# Editing a nanobody against a HAD family hydrolase

The target is a HAD family hydrolase from Flavobacteriaceae.

Target sequence: MKTILVDAWNTFITESGIDPEIMALLDRFPNPKIIVTNANEEEQAAFGMVNLPYPLYSMSHHPDKTDPYYFECLLKAYELKAEDTVYFEHNADAVASAAAVGIKTHWYDKDLRDHKKLQEFLERSM

Starting nanobody, numbered sequentially along the chain: DVQLVESGGGLVQPGGSLRLSCAASESIAGINALAWYRQGPGEQRELVAVITRKGYIFYADSVKGRFTISRDNAKNMVYLLMSNLRPEDTAVYYCNRDTDAPWGQGTQVTVSS

This is the structural model for those sequences.
Amino acid sequence: MKTILVDAWNTFITESGIDPEIMALLDRFPNPKIIVTNANEEEQAAFGMVNLPYPLYSMSHHPDKTDPYYFECLLKAYELKAEDTVYFEHNADAVASAAAVGIKTHWYDKDLRDHKKLQEFLERSM
Amino acid sequence: DVQLVESGGGLVQPGGSLRLSCAASESIAGINALAWYRQGPGEQRELVAVITRKGYIFYADSVKGRFTISRDNAKNMVYLLMSNLRPEDTAVYYCNRDTDAPWGQGTQVTVSS
């Protein structure tokens, strides 16, 4: 069963709180979910990344998701294989970073917020 | 505040090739990622390709094997070499450094049968 990595700020959560359509969509999949962020603990509190429904992974900017090492460490910490992991993310840097370690990744347009495209990606990748 | 200007679009036949260029107003050597996006008629913008400062590359599944992204830090240029073009590749193509920067005007690519 594949694990779904979920980008935090500008994707799963915004100034308006958790995107209810993304949460509803993710809850339809029995797969494990991990929220991934650059944010340290102070930034997490400031951005409202508290009491989230899924585990949160951060390296507190050491490094940011723009470095493939972030995802290597994440895979090791959760004992995951890249081929058993999928990811959606709004930042093109992080998309390239995750893809470099073999994680199948979907670019999520944070301005358009196309949840049908996201659903198709998730269904196709499982 | 770097500015990126797209060029090199045009009309081509199916199976043809084009090379798009993205010229930066300042040094791109320190920019972590440069990317091409596209928006087809009646469609939403999609990420096409990314190249990072360290040389990691991403391609959308729809273009993998046909498109090649490259960067030339000495010339402050990013390129998208498009081969074996299909009508579905018809779009306005945009270059950007990340999702935080304003979009430029883009360059139109039209693949006409």
């Amino acid at each position: 069963m594949k694990t779904i990595l979920v980008d935090a700020w500008n994707t799963f959560i915004t100034e308006s709180g958790i995107d209810p359509e993304i949460m509803a969509l993710l809850d339809r999949f029995p797969n494990p979910k991990i929220i991934v962020t650059n944010a340290n603990e102070e930034e997490q509190a400031a951005f409202g990344m508290v009491n989230l429904p899924y585990p949160l992974y951060s390296m507190s900017h050491h490094p940011d998701k723009t470095d493939p090492y972030y995802f290597e460490c994440l895979l090791k910490a959760y004992e995951l294989k890249a081929e058993d992991t999928v990811y959606f993310e709004h930042n093109a840097d992080a998309v390239a970073s995750a893809a470099a370690v073999g994680i199948k990744t979907h670019w999520y347009d944070k301005d358009l917020r196309d949840h049908k495209k996201l659903q198709e990606f998730l269904e196709r990748s499982m | 505040d770097v500015q990126l200007v797209e060029s090199g679009g045009g009309l081509v036949q199916p199976g043809g090739s084009l090379r798009l260029s993205c010229a930066a107003s300042e040094s791109i050597a320190g920019i972590n990622a440069l990317a091409w996006y596209r928006q087809g008629p009646g469609e939403q913008r999609e990420l096409v390709a990314v190249i990072t400062r360290k040389g990691y590359i991403f391609y959308a599944d729809s273009v993998k094997g046909r498109f090649t992204i490259s960067r030339d830090n000495a010339k402050n240029m990013v390129y998208l070499l498009m081969s074996n073009l299909r009508p579905e590749d018809t779009a306005v193509y945009y270059c950007n450094r990340d999702t935080d920067a304003p979009w430029g005007q883009g360059t139109q690519v039209t693949v006409s049968s």

All structures and binding outcomes here are computed, and none has been measured.

## Design 1: K54->R

The binder's K54, in CDR2, forms a salt bridge with target D67. Swapping it for arginine leaves predicted affinity about the same. R54 keeps the bridge and also rests against D67, so either positive side chain seems to serve here. The starting design remains the incumbent.

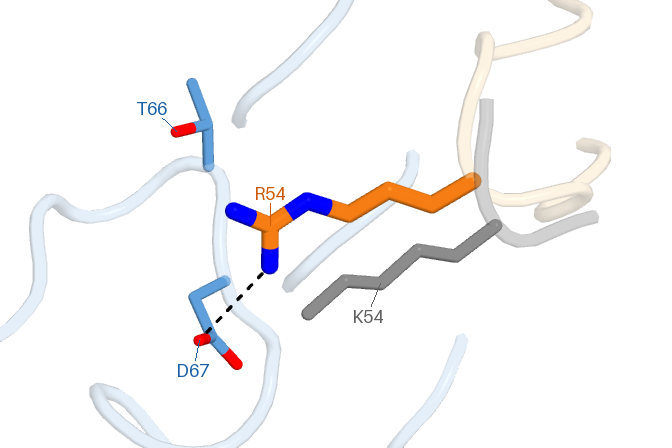
K54->R beside target T66 and D67, with the old side chain gray, the new one orange and target residues blue. Here and below, any dashes link polar atoms that lie close in one sampled model; the text follows the consensus of the predictions, so the two can differ.

## Design 2: A33->L and A35->I

In CDR1, A33 sits against target D93, while A35 grazes target A92. Together, the edits are expected to reduce affinity. The variant has no reliable predicted placement, so crowding by the larger side chains is only a guess.

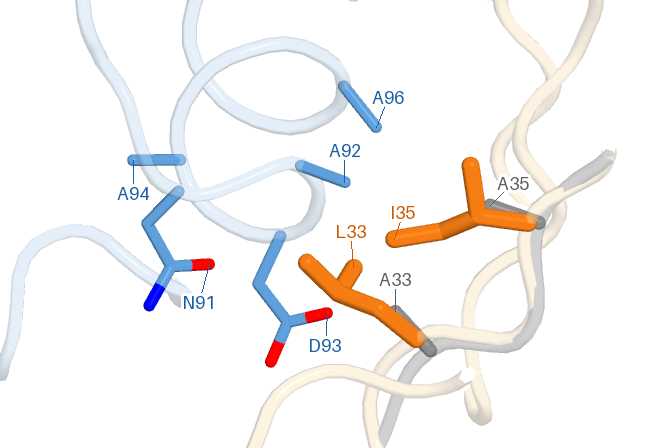
A33->L and A35->I, overlaid on the incumbent's pose near target A92 and D93.

## Design 3: A33->N and Y56->I

The binder's A33 contacts target D93, and Y56 in CDR2 lies against target P68 and A100. With both replaced, the modelled interaction gets weaker. The pose is uncertain, and this pair alone cannot show which edit is responsible.

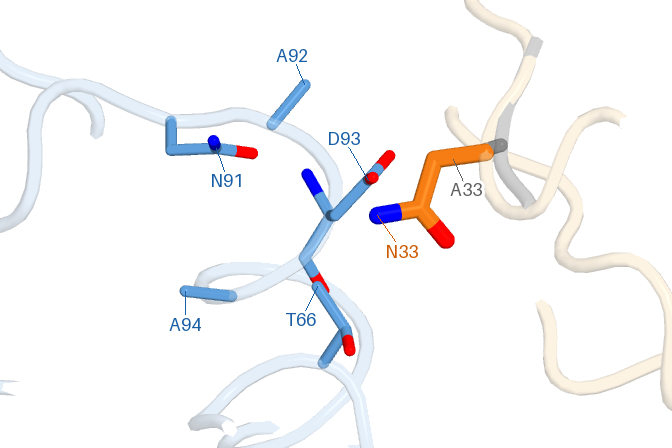
A33->N, overlaid on the incumbent's pose near target N91, A92 and D93.

## Design 4: Y56->I

This time only the tyrosine touching target P68 and A100 changes. The edit is expected to enhance affinity greatly, and this design becomes the incumbent.

I56 keeps the contact with target P68 and trades A100 for A96. A compact, branched hydrocarbon probably fits this nonpolar patch better than a long aromatic side chain. The binder's framework contacts shift too: Q44 moves from target L112 to K117, R45 meets target W107, and W103 hydrogen-bonds to target D111. The result also points to A33->N as the liability in design 3.

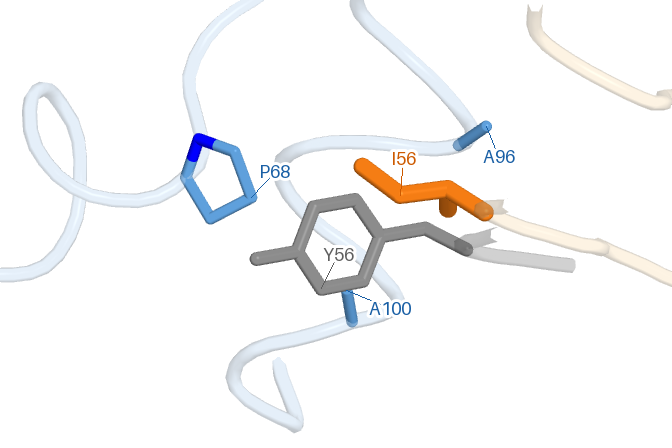
Y56->I with target P68, A96 and A100.

## Design 5: F58->Y and D98->A

F58 in CDR2 covers target V95, A96 and A99, while D98 in CDR3 lies near the similarly negative target D93. The modelled interaction becomes much weaker.

Y58 covers the same residues and A98 nestles against target A92 and D93, but the binder's R45 and W103 lose their new contacts. Removing an apparent charge repulsion does not guarantee a gain, though the two edits' effects cannot be separated here.

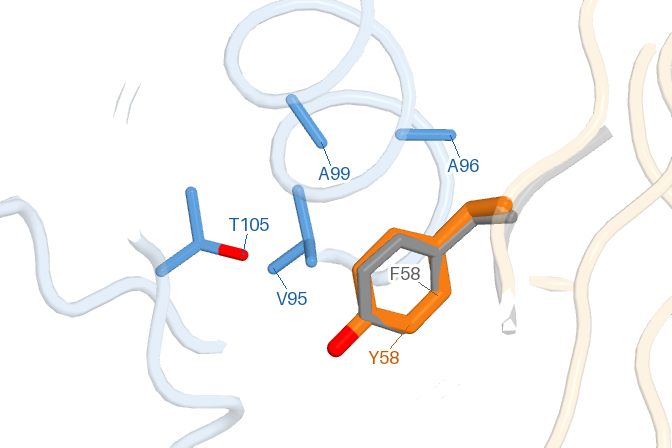
F58->Y with target V95, A96, A99 and T105.

## Design 6: I56->T

The binder's I56 rests on target P68 and A96. Threonine is expected to hurt badly. It makes no lasting target contact, and the nanobody adopts a different pose. Threonine is branched like isoleucine but smaller and polar, which suggests that this patch needs more hydrocarbon surface.

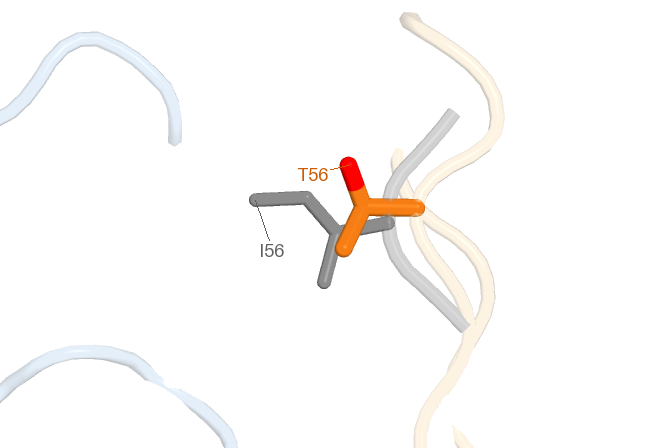
I56->T, with the incumbent overlaid on the variant's pose.

## Design 7: F58->I and D98->R

The binder's F58 ring spans target V95, A96 and A99, and its D98 neighbors target D93. This pair is expected to reduce affinity sharply. Arginine could in principle attract D93, but no dependable pose emerges, leaving no contacts to explain the loss.

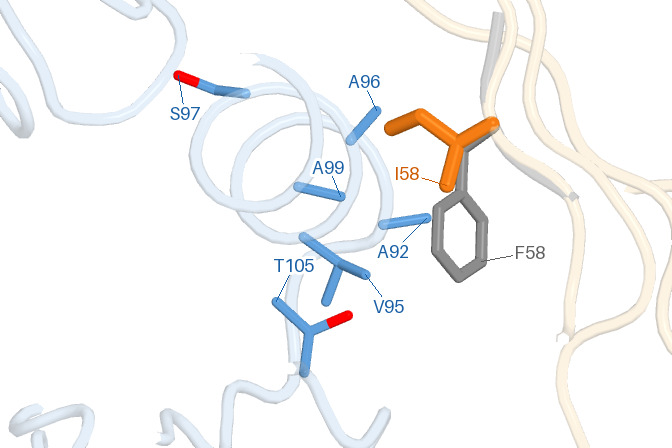
F58->I, overlaid on the incumbent's pose near target V95, A96 and A99.

## Design 8: K54->R

In the incumbent, which now carries I56, K54 only brushes target D67. Arginine is expected to help, and the edit is carried forward.

R54 lies against target D67, forms a salt bridge with it and hydrogen-bonds to the backbone of target T66. Its longer reach and extra hydrogen-bond donors probably restore a link that lysine has largely lost. In design 1, lysine already makes the bridge, so there may be less to gain.

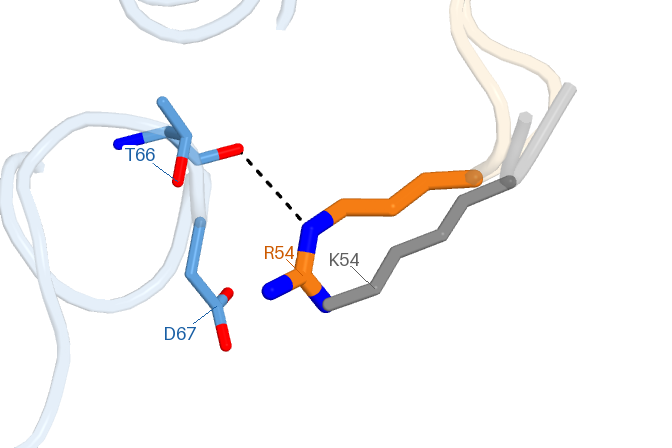
K54->R next to target T66 and D67.

## Design 9: A33->V

The methyl group of binder A33 touches target D93. With valine there, the modelled interaction gets far weaker. The nanobody cannot be placed reliably, perhaps because even a small branched side chain overfills the space.

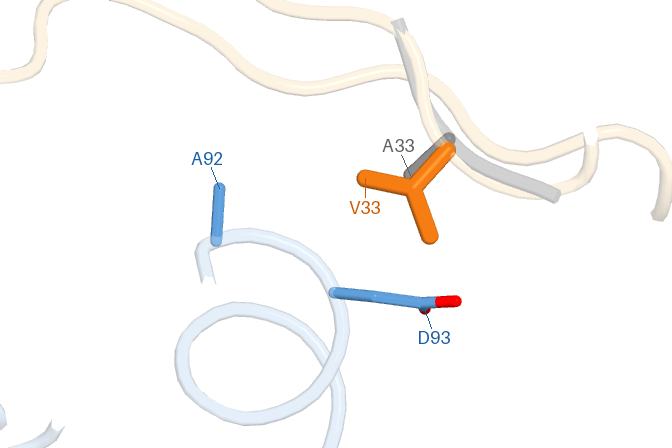
A33->V, overlaid on the incumbent's pose near target A92 and D93.

## Design 10: R54->S and D100->Q

The binder's R54 engages target T66 and D67, and D100 in CDR3 forms a salt bridge with target K110. Replacing both is expected to hurt considerably.

S54 has no stable partner on the target, while Q100 hydrogen-bonds to the backbone of target H90. That bond probably cannot make up for the lost charge pairing, although each edit's share is unknown.

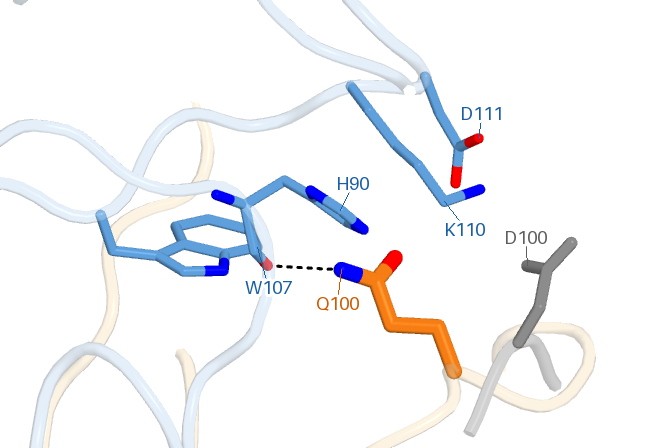
D100->Q with target H90, W107, K110 and D111.

## Design 11: N32->H

N32 in CDR1 makes only glancing contact with target D93. The modelled interaction is essentially unchanged by histidine, and the incumbent stays. H32 is just as peripheral, which may be why the swap matters little.

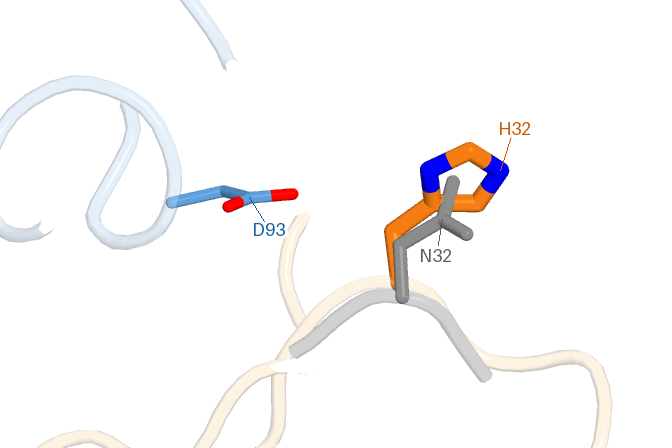
N32->H beside target D93.

## Design 12: N32->G and D100->S

The binder's N32 skims target D93, and its D100 pairs with target K110. These edits are expected to enhance affinity, so both join the incumbent.

G32 still hardly reaches D93, and S100 replaces the salt bridge to K110 with a hydrogen bond. The contacts do not explain the gain. Glycine's backbone freedom or a less negative CDR3 near an acidic target surface might contribute, but neither edit is tested alone.

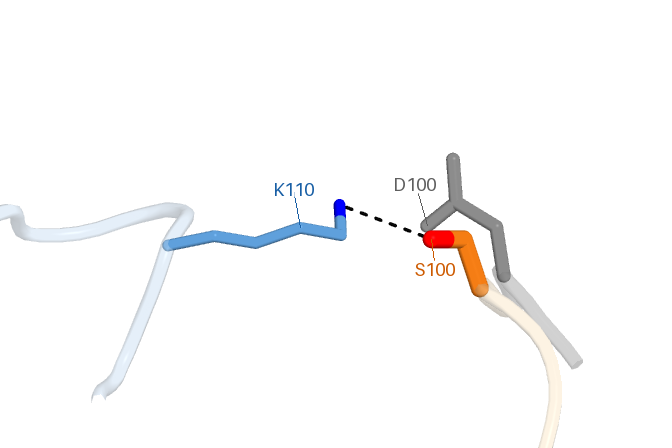
D100->S beside target K110.

## Design 13: V50->T

V50 in CDR2 tucks against target A92 and A96. Threonine makes the modelled interaction much weaker and leaves the pose uncertain. The two side chains are nearly the same shape, so the likely cost is placing a hydroxyl against nonpolar methyl groups.

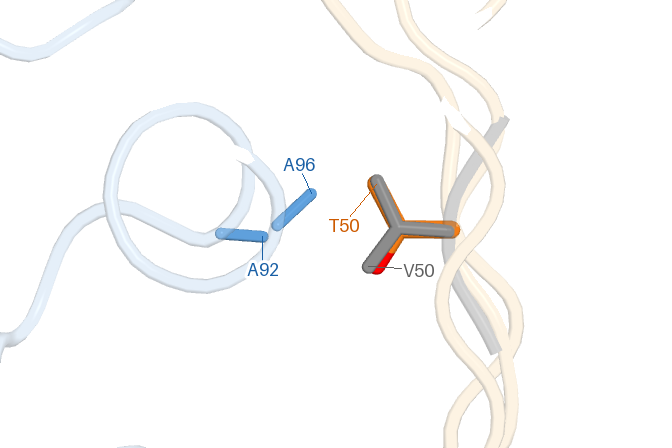
V50->T with target A92 and A96.

## Design 14: F58->Y and T99->S

The binder's F58 lies across target V95, A96 and A99, while T99 in CDR3 has no persistent target contact. The modelled interaction gets stronger, making this the new incumbent.

Y58 keeps the ring's contacts. S99 hydrogen-bonds to the backbone of target A92 and touches target W107, and the backbone of binder A101 gains a hydrogen bond to target D111. Meanwhile, binder D98 loses both its backbone hydrogen bond to target N91 and its closeness to target D93, and binder S100 releases target K110.

The smaller serine may let CDR3 settle differently, though neither edit can take sole credit. Tyrosine is at least tolerated here, which casts some suspicion on D98->A in design 5.

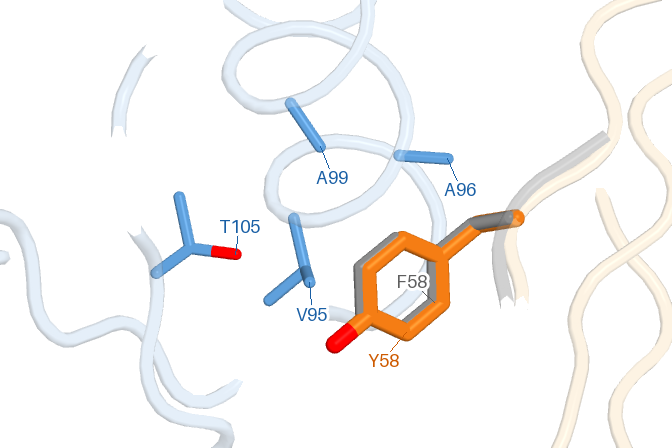
F58->Y alongside target V95, A96, A99 and T105.

## Design 15: A33->K

The binder's A33 abuts the negatively charged target D93. Lysine is expected to reduce affinity substantially. No trustworthy pose results, and a plausible reading is that lack of room outweighs any charge attraction.

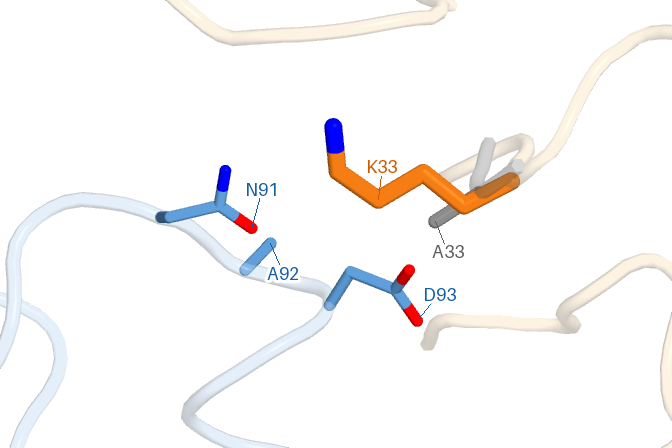
A33->K with target N91, A92 and D93.

## Design 16: A33->T

The same binder alanine, resting on target D93, now becomes threonine. The modelled interaction weakens, and the edit is dropped.

T33 keeps the contact and adds a hydrogen bond to D93, which binder T52 now touches too. However, binder R54 no longer leans on target T66. The extra bulk may nudge the interface enough to cost more than the new bond returns.

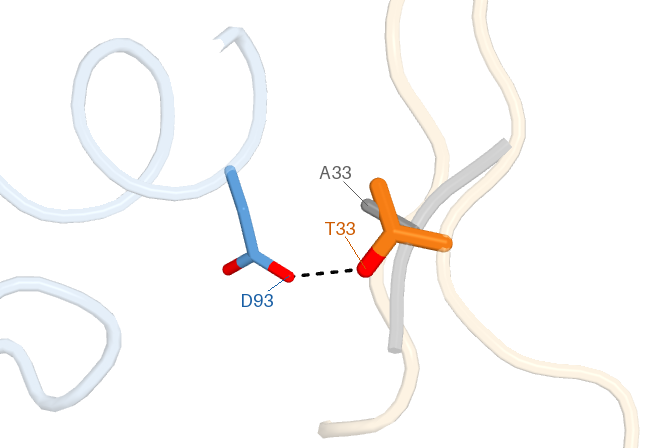
A33->T beside target D93.

## The final design

Design 14 is the best overall, with a far stronger modelled interaction than the start and a confidently predicted interface. It carries N32->G, K54->R, Y56->I, F58->Y, T99->S and D100->S.

Final sequence: DVQLVESGGGLVQPGGSLRLSCAASESIAGIGALAWYRQGPGEQRELVAVITRRGIIYYADSVKGRFTISRDNAKNMVYLLMSNLRPEDTAVYYCNRDSSAPWGQGTQVTVSS

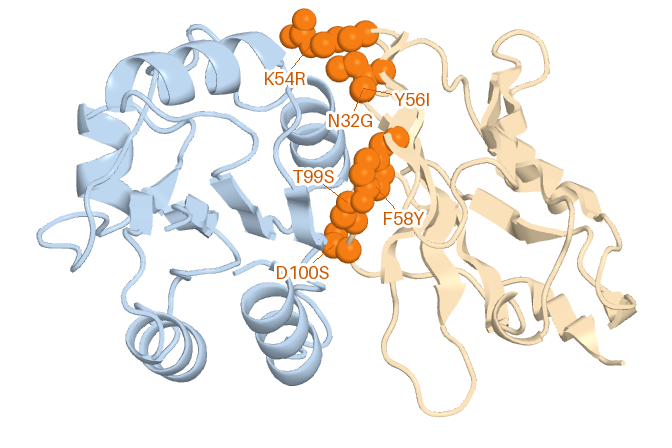
The final complex, with the target pale blue, the binder pale orange and side chains that differ from the start as orange spheres.

## What this target wants from a binder

The predictions favor hydrophobic cover for target P68 and the helix face formed by A92, V95, A96 and A99. The binder supplies it with L47, V50, I56 and an aromatic ring at 58, and isoleucine at 56 gives the clearest predicted gain. Binder framework residues Y37, R45, L47 and W103 surround target W107, although no edit tests them.

Around this core, the modelled contacts are largely polar. Arginine is favored at binder position 54 to reach target T66 and D67, while binder E43 and R45 form salt bridges with target K117 and D109, respectively. In CDR3, S99 and the A101 backbone supply hydrogen bonds. Glycine at binder position 32 and serines at 99 and 100 are favored, but only on the evidence of paired edits.

The predictions also favor keeping binder position 33 as alanine, since every design with a larger residue there fares worse, even when it could pair with target D93. They argue against polar threonine at binder positions 50 and 56 and, less certainly, against shortening R54 or replacing D98.